# Nanobody contacts on a DUF4440 domain-containing protein

This site on a DUF4440 domain-containing protein from Geodermatophilaceae sets aromatic and aliphatic side chains beside acidic groups and glycine-bearing loops. A binder has to cover the nonpolar surface without leaving the neighboring carboxylates and backbone groups short of hydrogen-bond partners.

Target sequence: MARSDIDALNQTFEQGLEKGDADMVASVYAPDARLFPPGSDVVEGSAIRDFWQGAIDSGMGGGLETESLEEHGDIAVEQGRYVLRAAGDVVERGKYVVVHRQQPDGTWRFGLDIWNSSDPSASPA

Starting nanobody: EVQLVESGGGVVQPGGSLRLSCAASGFPVSLALLYWYRQAAGIERELIASISRKGRTNYVDSVKGRFTISRDNSENTMYLQMNSLRAEDTGLYYCAKPRSPWDFWNVGPSGELLVWGQGTLVTVSS

All structures and binding outcomes here come from computed models rather than experiments. Residues are numbered sequentially along each chain, not by an antibody scheme. Each trial makes one or more swaps in the template, the best nanobody so far, and is compared with it.

## The aromatic patch and the helix end

Trial 1 combines L33V with W102F, and predicted affinity decreases. In the template, binder Leu33 rests on target Ser58, while binder Trp102 lies among target Pro38, Phe51, Trp52, Met60, Tyr82, Leu84 and Trp115 and hydrogen-bonds to Glu92. Phenylalanine is smaller and lacks the indole NH, a plausible cost, but the variant has no reliable pose and either swap could be responsible.

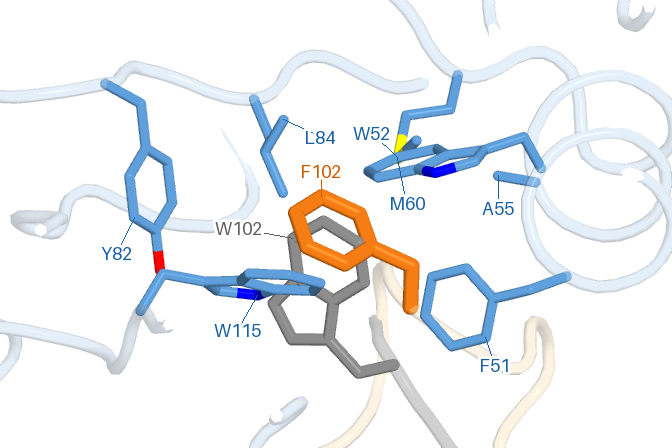
W102F is shown with the old side chain gray, the new one orange, and target residues including Phe51, Trp52 and Trp115 blue. In every panel, a dashed line is a polar contact in that particular model; some don't hold up in repeat predictions, and the text doesn't count them.

Trial 2, R53Y with F104W, is inferior by the score. Binder Arg53 hydrogen-bonds to target Ser58, and binder Phe104 lies against the target helix at Phe51, Gly54 and Ala55. Tyrosine may disturb the bonding, or tryptophan may crowd the helix; neither can be placed with confidence.

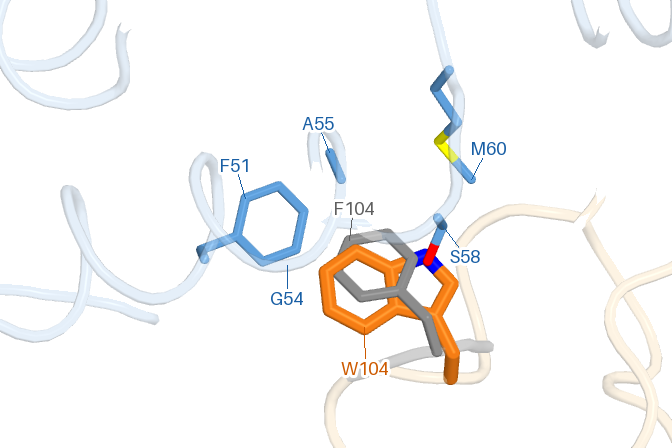
F104W is shown beside target Phe51, Gly54 and Ala55.

In trial 3, K54N and R56F give weaker predicted binding. Binder Lys54 touches target Gly59, and binder Arg56 forms a salt bridge with target Asp57. The new geometry is uncertain, but phenylalanine cannot supply that charge pairing, which may contribute.

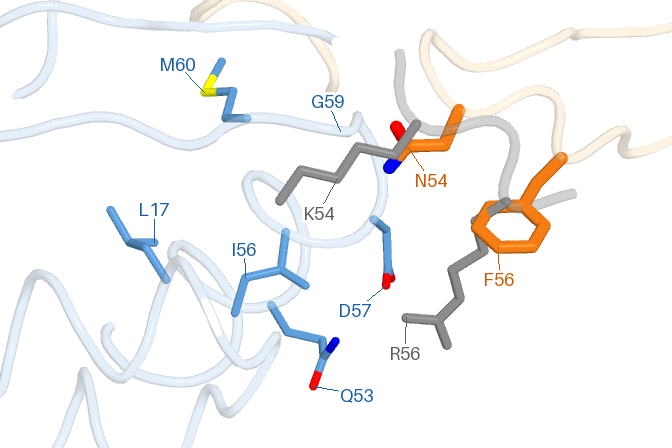
K54N and R56F appear with target Ile56, Asp57 and Gly59.

Trial 4 pairs L33D with S52G, for a predicted loss. Both original side chains pack against target Ser58. No dependable model emerges, though aspartate would bring negative charge to an already acidic site and glycine leaves no side chain to pack.

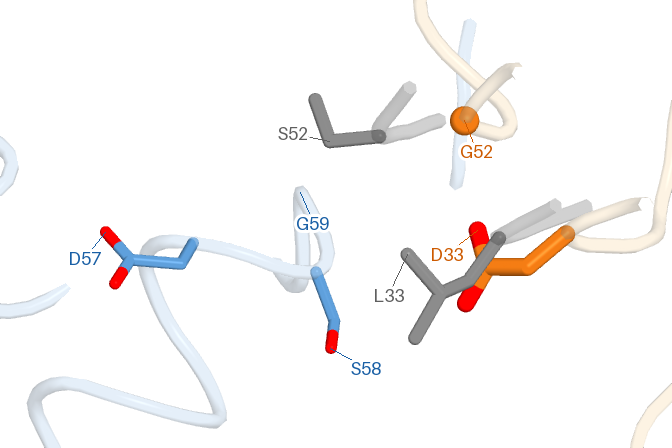
S52G and L33D are drawn near target Asp57, Ser58 and Gly59.

F104L alone, in trial 5, is predicted to be damaging. Target Gly54 and Ala55 offer a low, flat stretch of helix beside Phe51, which probably suits a planar ring better than a branched side chain. Where the leucine would sit is unresolved.

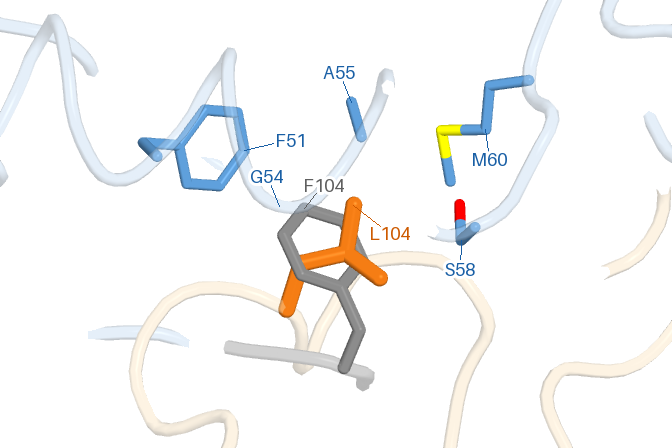
F104L is shown with target Phe51, Gly54, Ala55 and Ser58.

With L33T and K54L in trial 6, predicted affinity decreases. The swaps put a shorter, more polar residue where the binder meets target Ser58 and remove a positive charge by target Gly59. Without a trustworthy pose, the contacts cannot explain the result.

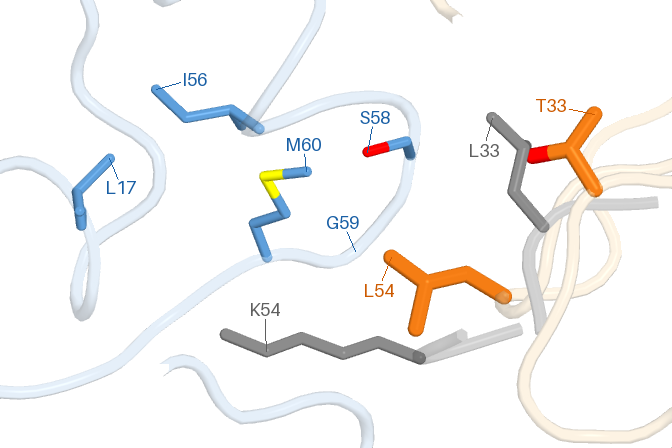
K54L and L33T appear near target Ser58, Gly59 and Met60.

## The strands and flanking loops

Trial 7 makes P101Y, which is inferior by the score. Binder Pro101 packs against target strand residues Leu84, Val91 and Glu92. Tyrosine may be too bulky here, or may loosen CDR3 next to Trp102, but its placement is uncertain. The starting nanobody remains the template.

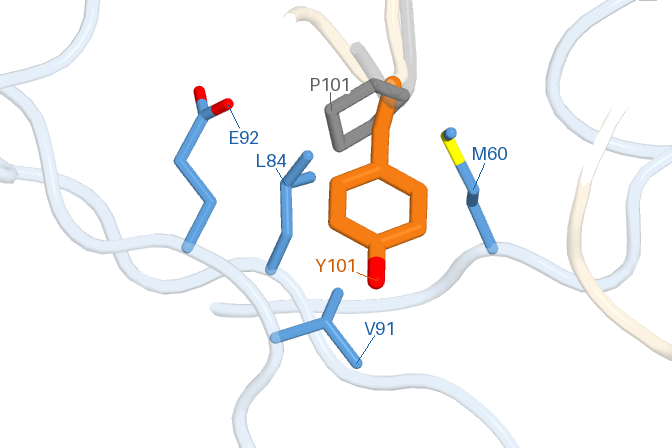
P101Y is drawn with target Leu84, Val91 and Glu92.

Trial 8 introduces S52N and L113F, and predicted binding is much stronger. Binder Asn52 keeps serine's packing on target Ser58 and adds a hydrogen bond to the backbone of target Asp57. Binder residue 113 only grazes target Gly39, before and after. The longer amide reaching backbone at the helix end is a plausible explanation, although the pairing leaves the credit unassigned. Both swaps enter the template.

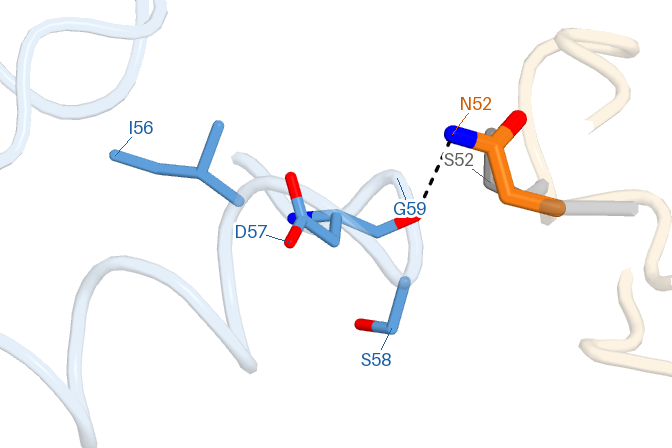
S52N is shown beside target Asp57, Ser58 and Gly59.

Trial 9 tests L33V by itself and gives a predicted loss. Valine still touches target Ser58, and binder Leu31 gains contact with target Val91, but binder Asn106 loses its hydrogen bond to the backbone of target Gly39. The shorter side chain may shift how the whole nanobody sits.

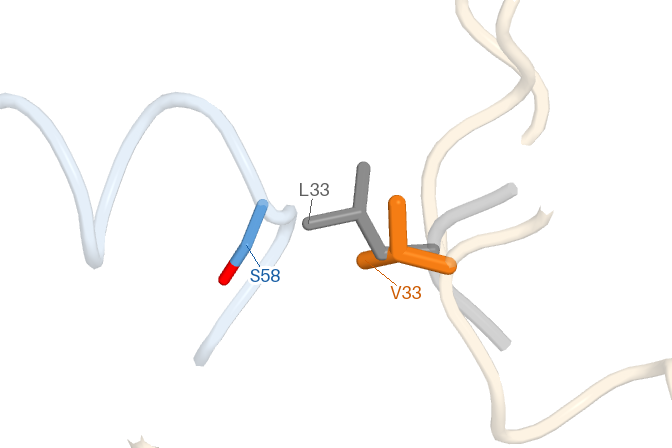
L33V appears next to target Ser58.

## CDR3 around the aromatic patch

In trial 10, W105M is predicted to be advantageous. Binder Trp105 contacts target Val43, Asp50 and Phe51, whereas methionine keeps only Phe51. The contacts alone do not explain the gain; a slimmer, flexible side chain may fit with less strain. Met105 is carried forward.

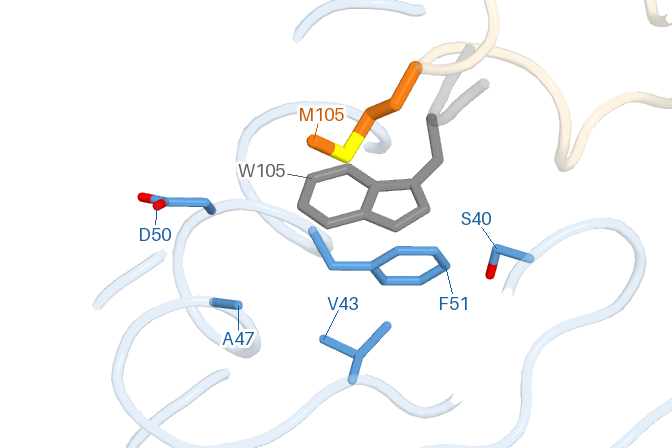
W105M is drawn with target Val43, Asp50 and Phe51.

Trial 11 joins W102F to N106F, and predicted affinity decreases sharply. Phenylalanine can reproduce neither the indole hydrogen bond from binder Trp102 to target Glu92 nor the amide chemistry of binder Asn106, which bonds to the target's Gly39 backbone. The variant cannot be positioned reliably, and either change could matter.

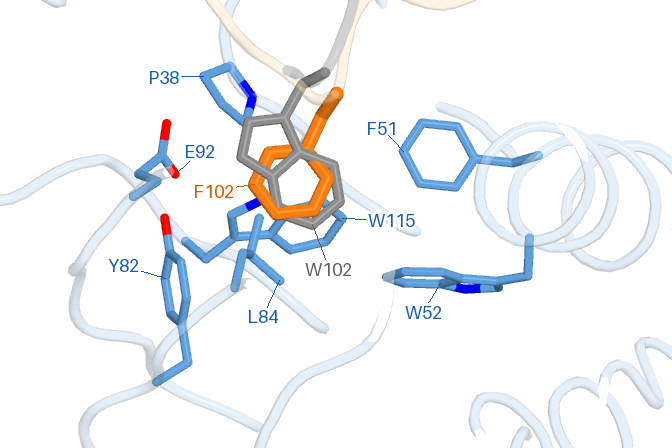
W102F is shown among target Pro38, Phe51, Tyr82, Glu92 and Trp115.

D103G, in trial 12, brings a large predicted loss. Binder Asp103 only brushes target Gly39, and glycine likewise skims Pro38 and Gly39. Binder Asn106 and Phe113 gain contacts with target Ser40, but binder Leu31, Leu33 and Arg53 lose their packing on target Ala86, Ser58 and Gly59, respectively. Aspartate may hold CDR3 in a shape that lets the other loops settle.

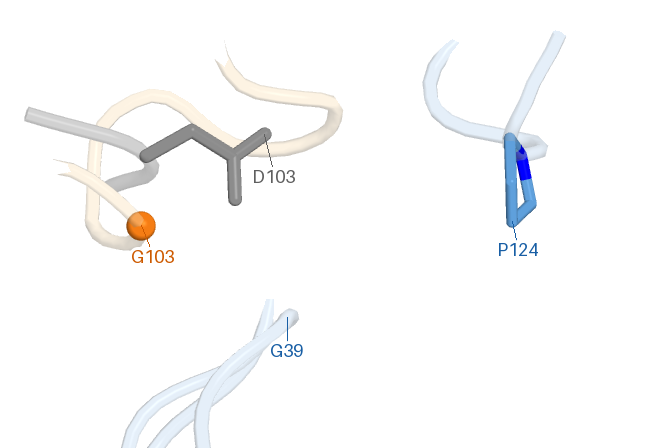
D103G appears with target Gly39 and Pro124.

## The helix end and the acidic rim

Trial 13, A32V with N58Y, is far inferior by the score. Neither binder position makes lasting contact with the target, before or after, so direct contacts offer no explanation. The added bulk might distort CDR1 or CDR2.

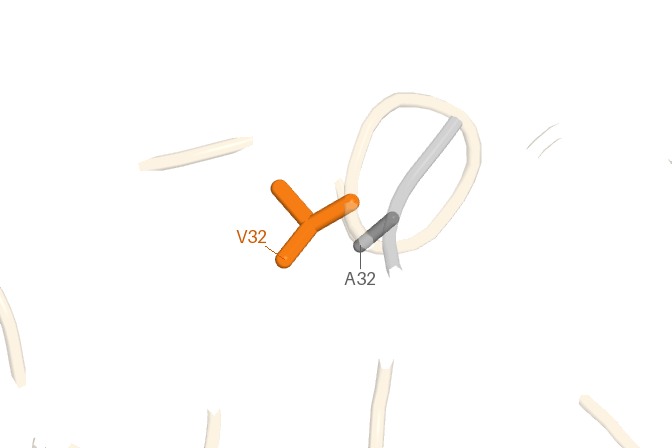
A32V is shown with no target residue close enough to draw.

Trial 14 makes N52H and F104T, and predicted binding is much weaker. In the template, binder Asn52 bonds to the target's Asp57 backbone, and binder Phe104 covers target Phe51, Gly54, Ala55, Ser58 and Met60. Histidine may miss that bond and threonine offers much less nonpolar surface, but the variant's pose is too uncertain to confirm either idea.

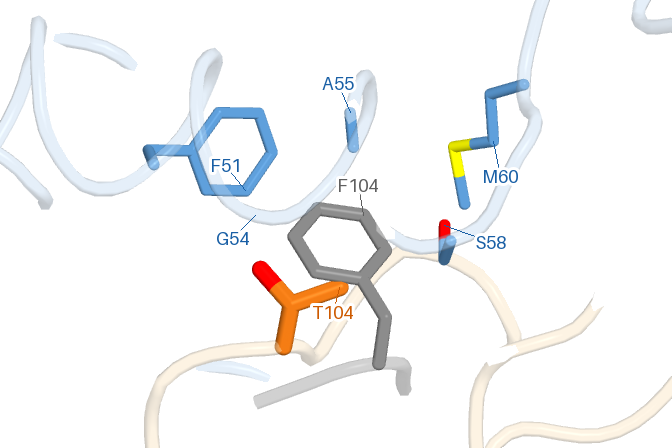
F104T is drawn near target Phe51, Gly54, Ala55 and Met60.

With S30R and R53P in trial 15, predicted affinity increases. Binder Ser30 has no steady partner, whereas Arg30 forms a salt bridge with target Asp89. Binder Pro53 packs on target Ala86, giving up arginine's contact with target Gly59 and its backbone hydrogen bond with Ser58. Elsewhere, binder Leu31 reaches target Val91 and binder Arg56 regains its salt bridge with target Asp57, while binder Pro101 leaves target Glu92. Better charge pairing may outweigh the losses, though neither swap is tested alone. Both join the template.

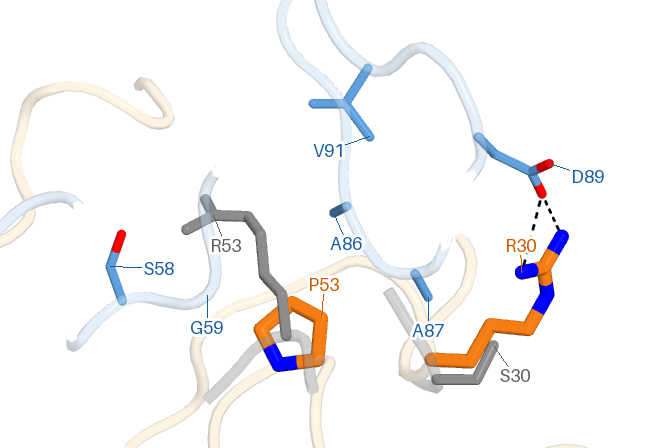
R53P and S30R appear with target Ser58, Ala86 and Asp89.

L31V, in trial 16, is predicted to be tolerated, with essentially no change. Valine covers target Ala86, Asp89 and Val91 as leucine does, and binder Arg30 adds a hydrogen bond to the backbone of target Ala87. Either aliphatic residue seems adequate, and the template keeps Leu31.

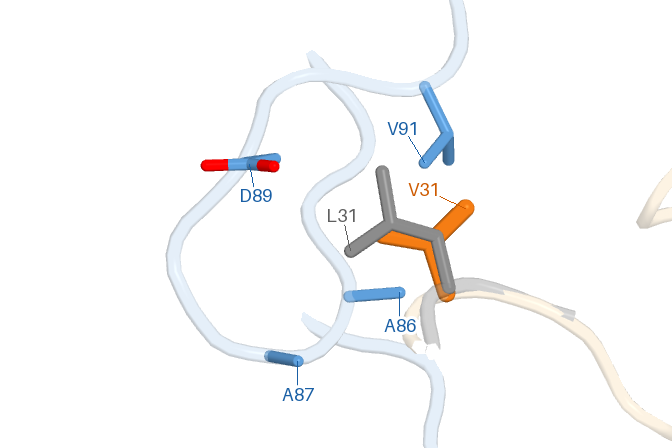
L31V is shown beside target Ala86, Ala87, Asp89 and Val91.

Trial 17 makes N52L, a large predicted loss. Leucine touches target Asp57 and Ser58 but cannot make asparagine's hydrogen bond to the backbone. Binder Leu31, Leu33 and Lys54 also lose packing on target Ala86, Ser58 and Gly59, respectively. Since the two side chains are similar in size, the polar amide probably helps seat this part of the interface.

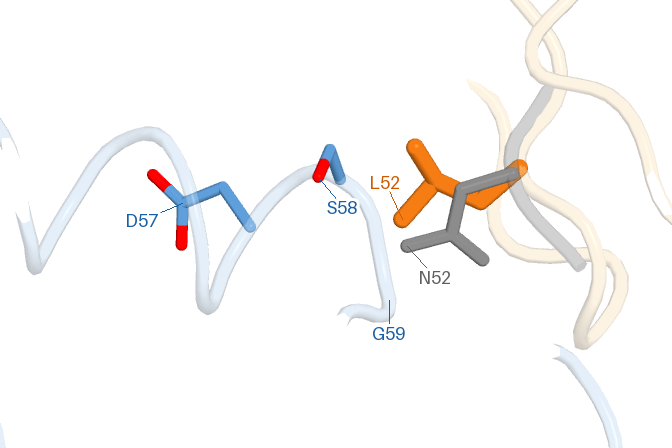
N52L is drawn with target Asp57, Ser58 and Gly59.

## The whole interface

The best design carries S30R, S52N, R53P, W105M and L113F. Its predicted binding is much stronger than that of the starting nanobody, and its interface is modelled with confidence.

Its sequence: EVQLVESGGGVVQPGGSLRLSCAASGFPVRLALLYWYRQAAGIERELIASINPKGRTNYVDSVKGRFTISRDNSENTMYLQMNSLRAEDTGLYYCAKPRSPWDFMNVGPSGEFLVWGQGTLVTVSS

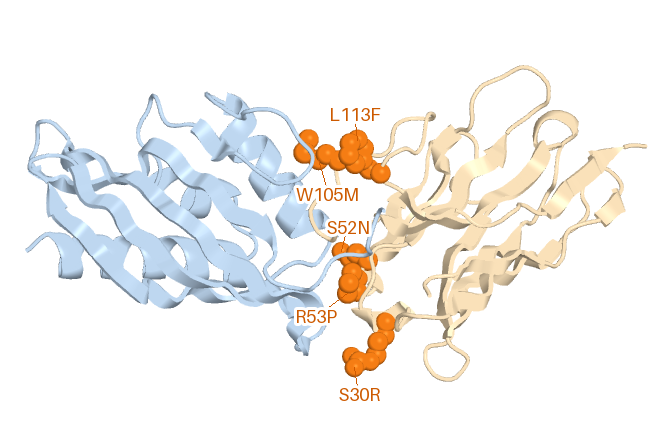
The final complex shows the target in pale blue and the binder in pale orange, with side chains that differ from the start as orange spheres.

The predictions favor a nonpolar CDR3 core, with binder Trp102 in the aromatic patch and bonded to target Glu92, binder Phe104 against the helix, and binder Pro101 on target Leu84. The case for Trp102 rests on its contacts and on paired swaps only. At binder position 105, methionine is preferred to tryptophan.

Around that core, they favor amides that reach target backbone: binder Asn52 to target Asp57, and binder Asn106 to target Gly39. The best design also matches target Asp89 and Asp57 with binder Arg30 and Arg56, and sets binder Pro53 on target Ala86, although these positions are changed only in pairs. Binder position 33 prefers leucine, while position 31 accepts leucine or valine.

The predictions argue against leucine at binder position 52 or 104, tyrosine at 101 and glycine at 103. They also disfavor enlarging binder positions 32 and 58 together, so a residue with little target contact should not be assumed free to change.